The target was a DUF4314 domain-containing protein from an archaeon, or possibly one domain of it, and the binder was a 93-residue minibinder.

Target sequence: MLEDLVGKRIKLLDMKNELSFGKTLKRGDIGTVVDVNKVNLPPKPFTQIWVKFDNGNFIALLMGEDRFEIL

Starting binder: SIVEGLFPRAYPDGTLFISLFVKDPDEPPDAPGKPVTFVKVPGKPPHIQNEDLLTPEAIAEIRALFDEYADRLDDPAAVAELAEKIAAVVRAQ

Co-folded model of the target and the binder:
Amino acid sequence: MLEDLVGKRIKLLDMKNELSFGKTLKRGDIGTVVDVNKVNLPPKPFTQIWVKFDNGNFIALLMGEDRFEIL
Amino acid sequence: SIVEGLFPRAYPDGTLFISLFVKDPDEPPDAPGKPVTFVKVPGKPPHIQNEDLLTPEAIAEIRALFDEYADRLDDPAAVAELAEKIAAVVRAQ
């Protein structure tokens, strides 16, 4: 299901990451999903959605924390 | 190694994720990269996903970097600095 995102276009809505959001990325930025990576490490598993944004940034969004819209 | 992406994220409980998207320069240019993720929990060594993409020497150097920064991981600028140094180690391997 989540791997079905690979290749899809997404629009960033919100990101709780002060290193990026409001600086190099903002609400409305659009990118393409290139990978979905499940990290099974302590303390808790999480899922990364790696996005190559049109503005050149390549970062992961965290499923269930960050908000994005599938276009 | 080629580092295409770099993603640090810090949490209020002191947990830190640092992820890189890593590619072997010997692979074809269109080959997909792979993520490497470090999860640092306070008081513990970092856990590593896809550790086999790193040399033992790079791992040792990265662990030393986490030790060097251990008292500053609540500072967003220090976290960004650590993430860039880890990326430099991966690029140099």
């Amino acid at each position: 299901m989540l791997e079905d995102l690979v290749g899809k276009r997404i629009k960033l809505l919100d990101m709780k990451n002060e290193l990026s959001f409001g600086k190099t990325l903002k609400r409305g930025d659009i990118g393409t999903v290139v990978d979905v990576n499940k990290v099974n490490l302590p303390p808790k598993p999480f899922t990364q959605i790696w996005v190559k944004f049109d503005n050149g940034n390549f970062i992961a969004l965290l499923m269930g924390e960050d908000r994005f819209e599938i276009l | 190694s080629i580092v295409e992406g770099l993603f640090p994220r810090a949490y209020p409980d002191g947990t830190l994720f640092i992820s890189l998207f890593v590619k072997d320069p010997d692979e074809p240019p269109d080959a997909p990269g792979k993520p490497v993720t470090f999860v640092k929990v306070p008081g513990k060594p970092p856990h590593i996903q896809n550790e086999d993409l790193l040399t033992p020497e790079a791992i040792a150097e990265i662990r030393a970097l986490f030790d060097e920064y251990a008292d500053r991981l609540d500072d967003p600028a220090a976290v960004a600095e650590l993430a860039e140094k880890i990326a430099a180690v991966v690029r140099a391997q």

The site spanned target strands bearing aromatic F46, W50 and F58 and polar D35, N37 and Q48. Around them lay loops carrying M15 to L19, L41 to P43, and acidic E65 and D66. Every structure and binding effect here was computed, so each is a presumably sensible estimate rather than a measurement.

## Trial 1: F17W and F21I

Swapping in F17W and F21I lowered predicted affinity. Binder W17 kept target F46 but lost L62, while I21 kept target W50 and F58 but lost D35. Either loss could have mattered, and the starting design remained the current lead.

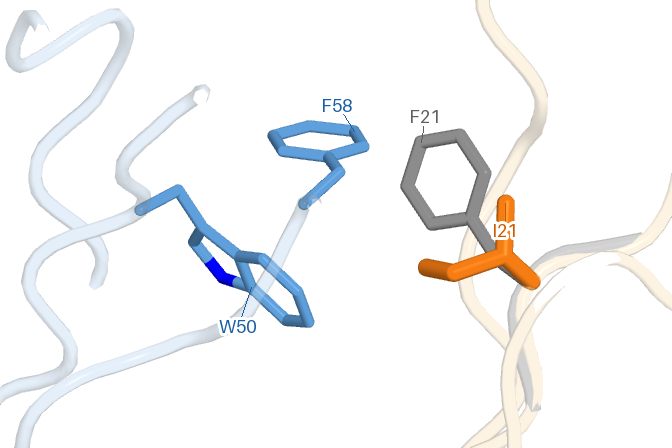
F21I near target W50 and F58, with the old binder laid onto the new pose and the old side chain gray, the new one orange and target residues blue. These views use one predicted model apiece and draw its polar contacts as dashes; a bond that most other predictions lack is treated as absent in the text.

## Trial 2: F21P and V39G

F21P with V39G was predicted to weaken binding. Binder P21 lost target D35, G39 gave up target F46 and only grazed L41, and the pose shifted. Proline and glycine both tend to destabilize strands, which may have compounded the lost packing.

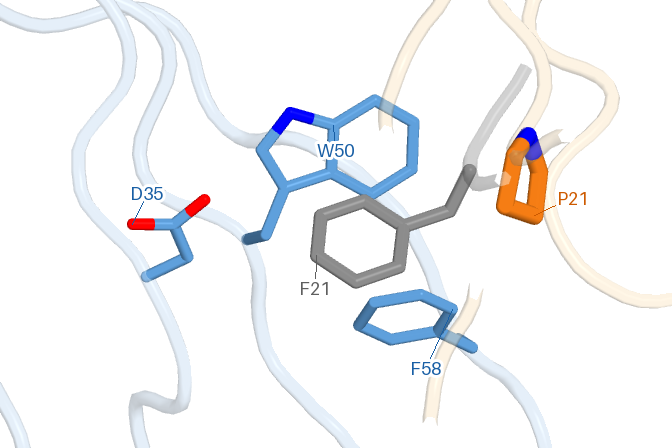
F21P with target D35, W50 and F58.

## Trial 3: S19D and V39P

Predicted affinity fell sharply with S19D and V39P. Binder S19 had hydrogen-bonded to target Q48 and rested against W50, while binder V39 had met target L41 and F46. The variant could not be placed reliably, so a partly buried charge and a proline-disrupted strand were only possible explanations.

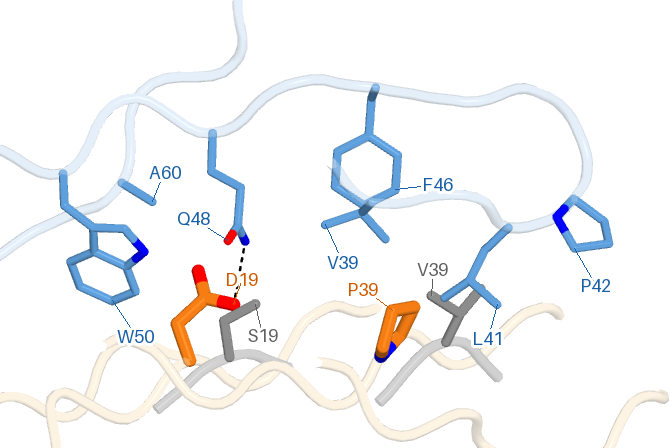
V39P and S19D near target L41, F46, Q48 and W50.

## Trial 4: E4T

E4T alone was computed to be unfavorable. Binder E4 had lain against target F58, which the shorter threonine scarcely reached. This suggested that the position needed enough length to cover part of the ring.

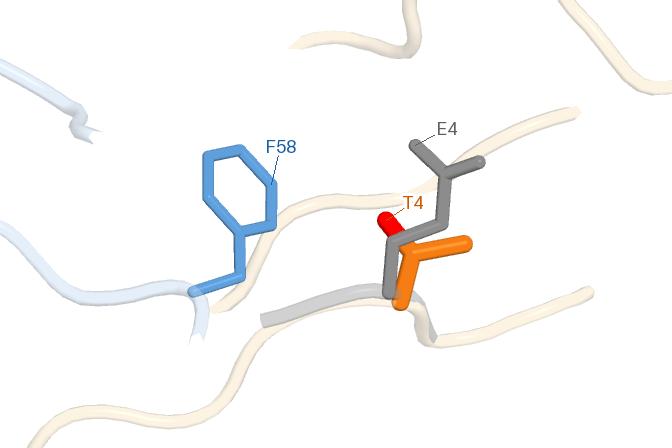
E4T beside target F58.

## Trial 5: F21M and I48N

The design with F21M and I48N was predicted to bind worse. Binder M21 retained target W50 and F58 but lost D35, and position 48 only brushed target L41 before and after. Binder F7, V39 and H47 also lost hydrophobic contacts, so the cost could not be localized.

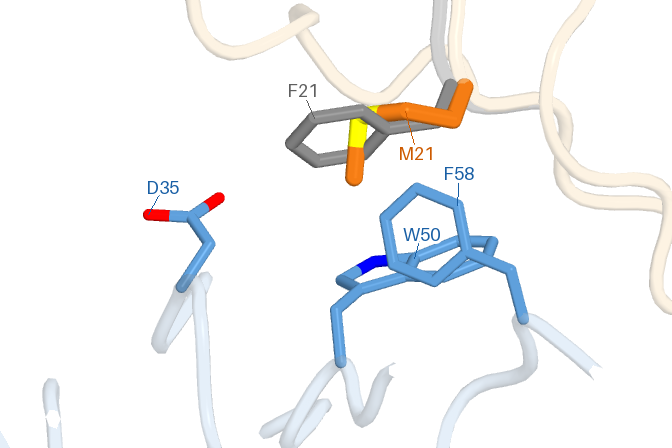
F21M with target D35, W50 and F58.

## Trial 6: F17Q

F17Q raised predicted affinity and became the current lead. Binder Q17 kept target F46 but released L62. Binder F7 traded target W50 and L62 for M15 and I59, and binder R9 gained a hydrogen bond to the backbone of target K16. A slimmer, polar side chain may have let the neighboring strand settle better. Since the tryptophan in trial 1 also lost L62, that loss alone did not explain either outcome.

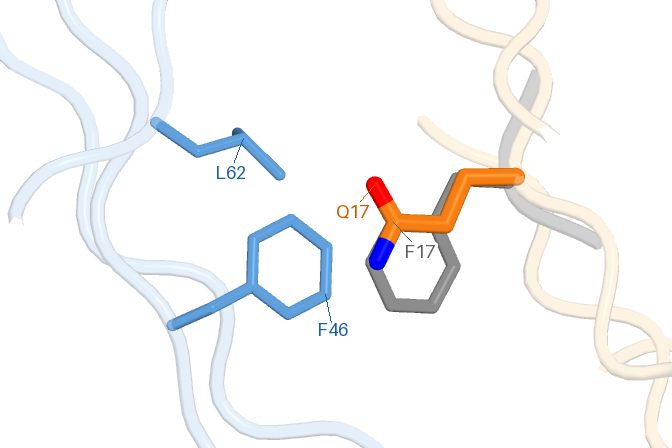
F17Q with target F46 and L62.

## Trial 7: E4R and I48V

E4R and I48V left predicted affinity about the same, and the current lead stood. Binder R4 lay against target F58 as glutamate had, and V48 stayed marginal to target L41. Tolerance of the reversed charge fitted the idea that reach mattered more than charge at position 4.

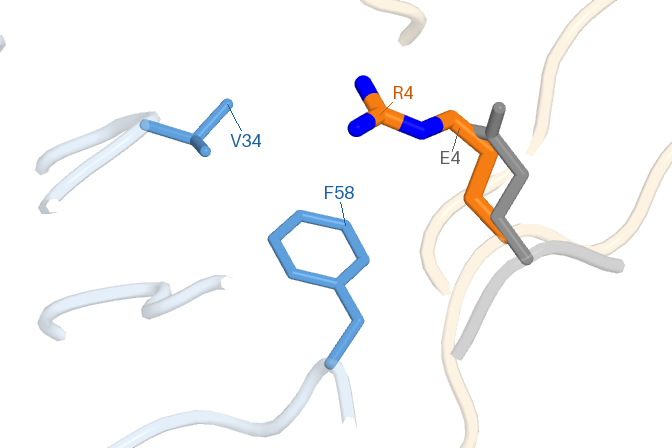
E4R near target V34 and F58.

## Trial 8: P8L and S19A

P8L with S19A was predicted to strengthen binding, and both were carried forward. Binder L8 kept contact with target L19 but lost proline's backbone hydrogen bond to target N17. Binder A19 stayed against W50 without serine's bond to Q48, and binder F7 regained W50 and L62. Better hydrophobic packing may have outweighed the lost bonds, though neither swap was tested alone.

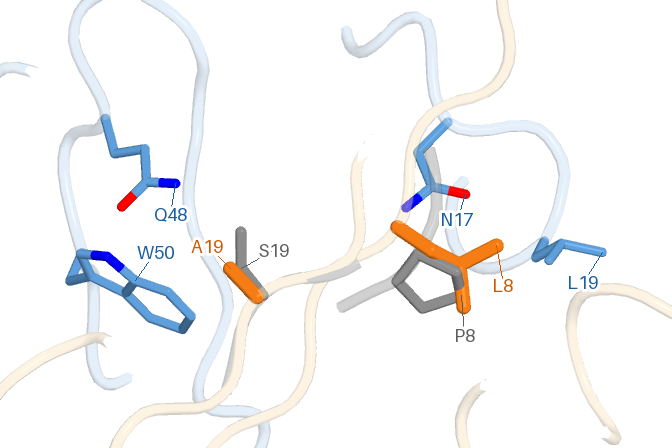
P8L and S19A with target N17, L19, Q48 and W50.

## Trial 9: Q17V and T37W

Q17V and T37W together were computed to be strongly unfavorable. Binder Q17 had touched target F46, and T37 had sat against target V39 while hydrogen-bonding to Q48. No trustworthy pose emerged. Tryptophan might have overfilled threonine's space, but the valine could also have contributed.

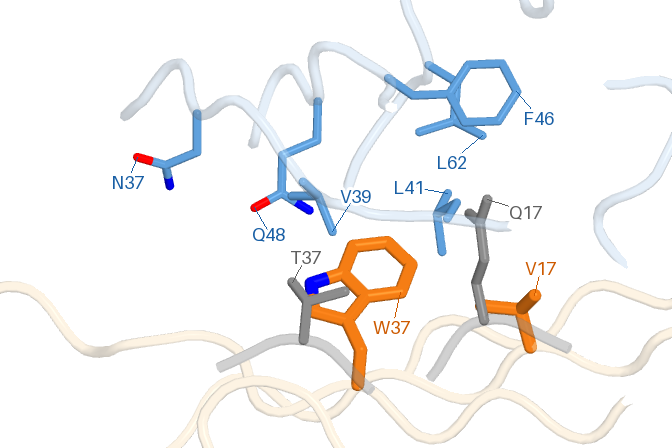
T37W and Q17V near target V39, F46, Q48 and L62.

## Trial 10: F21I and P76I

With F21I and P76I, predicted affinity fell. Binder I21 again lost target D35, while I76, on the second helix, made fuller contact with target L19 than proline had. Binder L8 and R9 gained hydrogen bonds to the target's backbone, yet these additions evidently did not compensate.

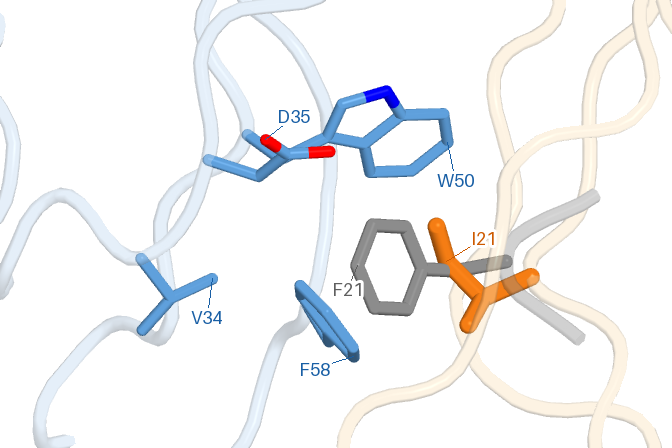
F21I with target V34, D35, W50 and F58.

## Trial 11: F7A and F21R

The design carrying F7A and F21R was predicted to bind better and became the current lead. Binder R21 kept phenylalanine's contacts with target D35, W50 and F58 and added a salt bridge to D35. Arginine plausibly suited this spot because its stem could lie against the rings while its tip met the acid.

Binder A7 kept only target A60, giving up W50, I59 and L62, while binder L8 gained backbone hydrogen bonds with target E18 and L19. Removing the ring may have let the first strand approach that loop more closely. The credit belonged to the pair.

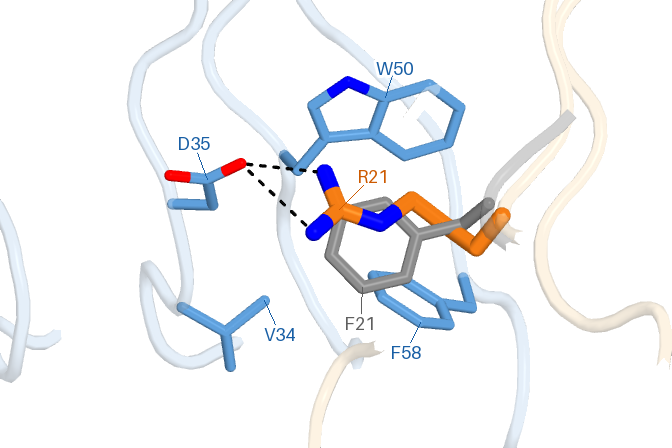
F21R with target V34, D35, W50 and F58.

## Trial 12: L8Y and R9M

L8Y and R9M were predicted to weaken binding. Binder Y8 still touched target L19, but its backbone bonded to target N17 instead of E18 and L19. Uncharged M9 lost arginine's salt bridges to target E65 and D66 and its hydrogen bonds to the backbone of K16 and A60. Dismantling this polar network was a likely cost.

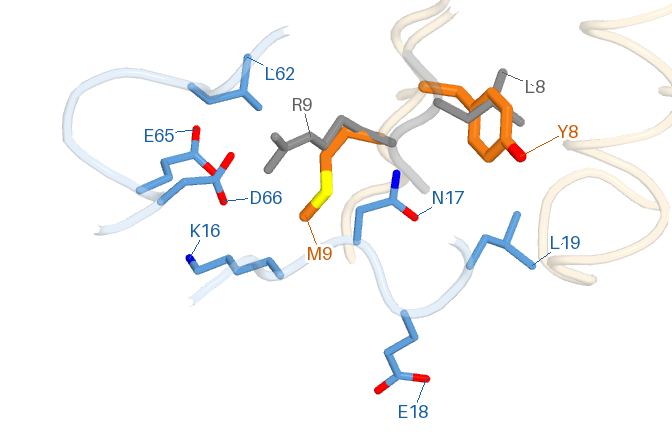
R9M and L8Y with target K16 to L19, L62, E65 and D66.

## Trial 13: A7L and R21I

A7L with R21I brought a steep fall in predicted affinity. Binder L7 reached target Q48 and W50 as well as A60, but I21 lost D35 and its salt bridge. The added contacts at position 7 may have reflected crowding rather than a better fit.

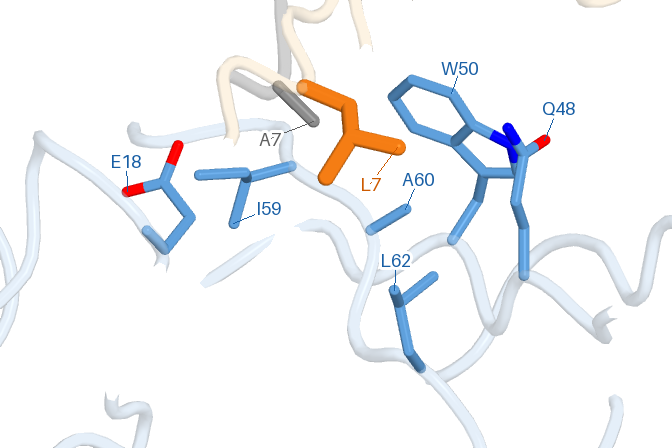
A7L near target Q48, W50 and A60.

## Trial 14: P76K

P76K made no appreciable difference to predicted affinity and was not kept. Binder K76 leaned on target L19, which proline had only skimmed. Extra contact at this edge of the interface apparently counted for little.

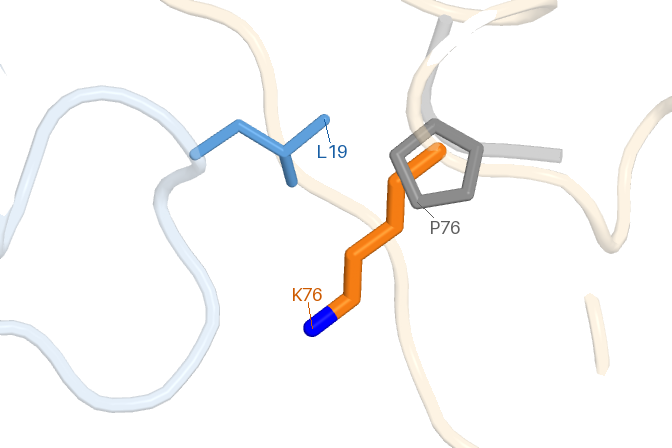
P76K beside target L19.

## Trial 15: Y11R and A19L

Y11R and A19L were computed to be unfavorable. Binder R11 formed a salt bridge with target E65, replacing tyrosine's hydrogen bond there and its packing against N17 and E65. The binder's new L19 reached target Q48 as well as W50. Meanwhile, binder L6 and L8 lost backbone bonds to target F58 and E18, suggesting that the first strand had been displaced.

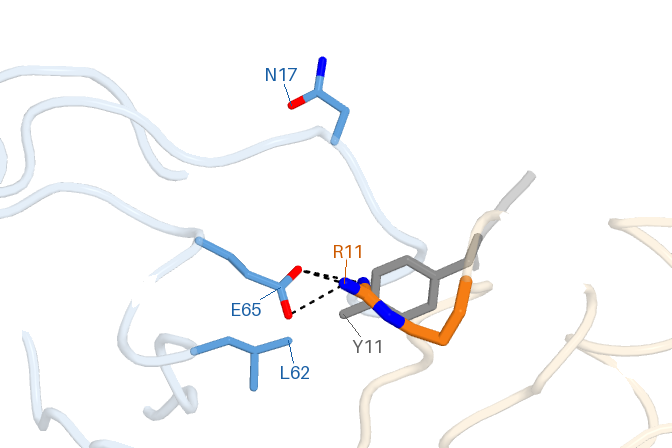
Y11R with target N17, L62 and E65.

## Trial 16: A7D and R21I

Predicted affinity dropped with A7D and R21I. Binder D7 kept target A60, touched W50 and hydrogen-bonded to S20, but binder L8 lost its backbone bonds to target E18 and L19. Binder I21 again lacked the D35 salt bridge. As trial 13 shared R21I and fell further, aspartate appeared less costly than leucine at position 7.

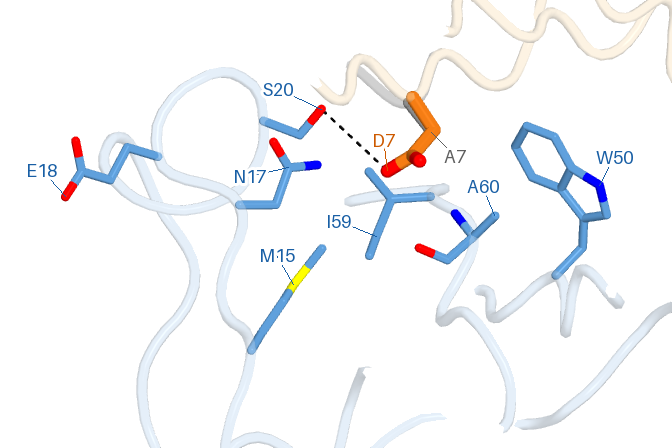
A7D near target N17, E18, S20, W50 and A60.

## Trial 17: R9Q and R21N

The variant with R9Q and R21N was predicted to bind worse. Binder Q9 retained only target L62, and N21 kept W50 and F58 without D35. Neutral amides could not reproduce the salt bridges to target D35, E65 and D66, and binder L8 and A10 lost backbone pairing with the target loop. Polarity alone seemed a poor substitute for arginine's length and charge.

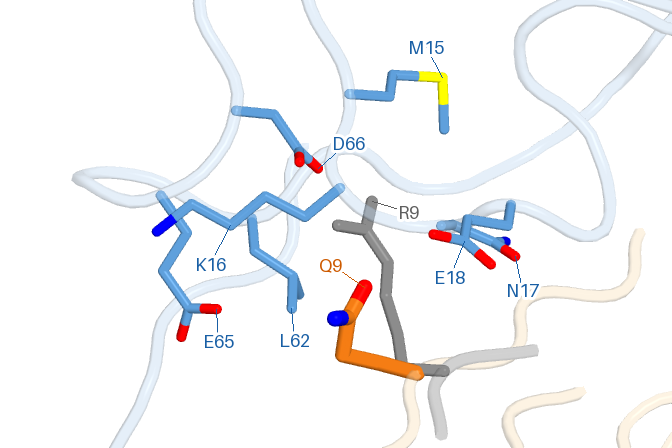
R9Q with target K16, N17, E18, L62, E65 and D66.

## Trial 18: A19N and P35E

A19N and P35E lowered predicted affinity. Binder N19 added target Q48 to its W50 contact, while E35 touched target N37 and W50 as proline had. Binder A7 slipped from target A60 to I59, and binder Q49 lost its bond to N37. Crowding at position 19 was possible, but the contacts gave no clear explanation.

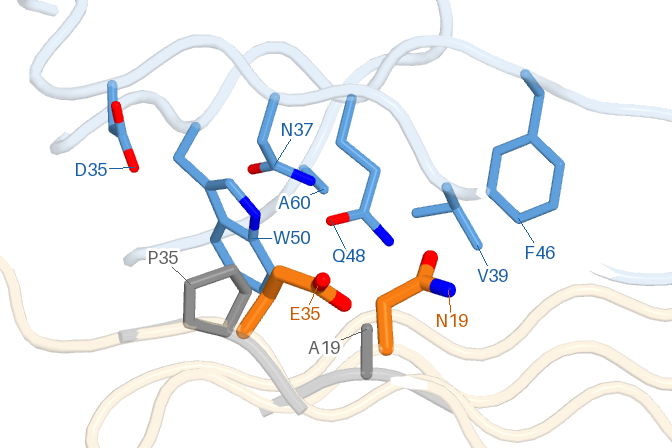
P35E and A19N near target N37, Q48 and W50.

## Trial 19: R21M and T37Y

R21M with T37Y was predicted to weaken binding greatly. Binder M21 lost target D35, while Y37 kept threonine's contact with target V39 and hydrogen bond to Q48 and spread onto L41. Binder V39 lost target F46, and binder Q49 lost its bond to N37. As in trial 9, a large ring at position 37 may have pushed its neighbors aside.

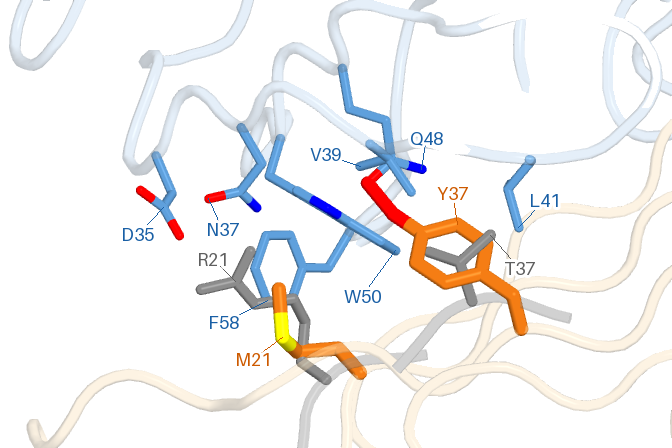
T37Y and R21M near target D35, V39, L41, Q48, W50 and F58.

## The final design

The best design came from trial 11 and carried F7A, P8L, F17Q, S19A and F21R. It was predicted to bind far better than the starting design, with a confidently modelled interface.

Final binder: SIVEGLALRAYPDGTLQIALRVKDPDEPPDAPGKPVTFVKVPGKPPHIQNEDLLTPEAIAEIRALFDEYADRLDDPAAVAELAEKIAAVVRAQ

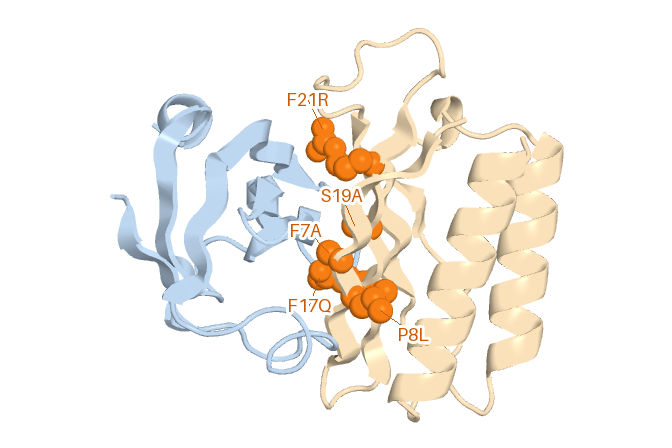
The whole final complex, with the target pale blue, the binder pale orange and side chains that differ from the start as orange spheres.

The predictions favored arginine at binder position 21, lying against target W50 and F58 and pairing with D35, and at position 9, reaching E65 and D66. They also favored a first strand hydrogen-bonded to the target's backbone at F58 and N17 to L19, with binder L8 against target L19 and Y11 against N17 and E65.

Small side chains appeared to suit the center: alanine at binder positions 7 and 19, facing target A60 and W50, and threonine at 37, beside Q48. Glutamine was preferred to phenylalanine at 17, and position 4 seemed to need a long side chain of either charge. Binder V39, H47 and Q49 held the edge around target L41, while position 76 offered little gain.

The predictions argued against losing either arginine, enlarging positions 19 or 37, adding bulk back at 7, or putting proline or glycine at 39 or proline at 21. Most of this evidence came from paired swaps, so it supported the overall pattern more firmly than any single choice.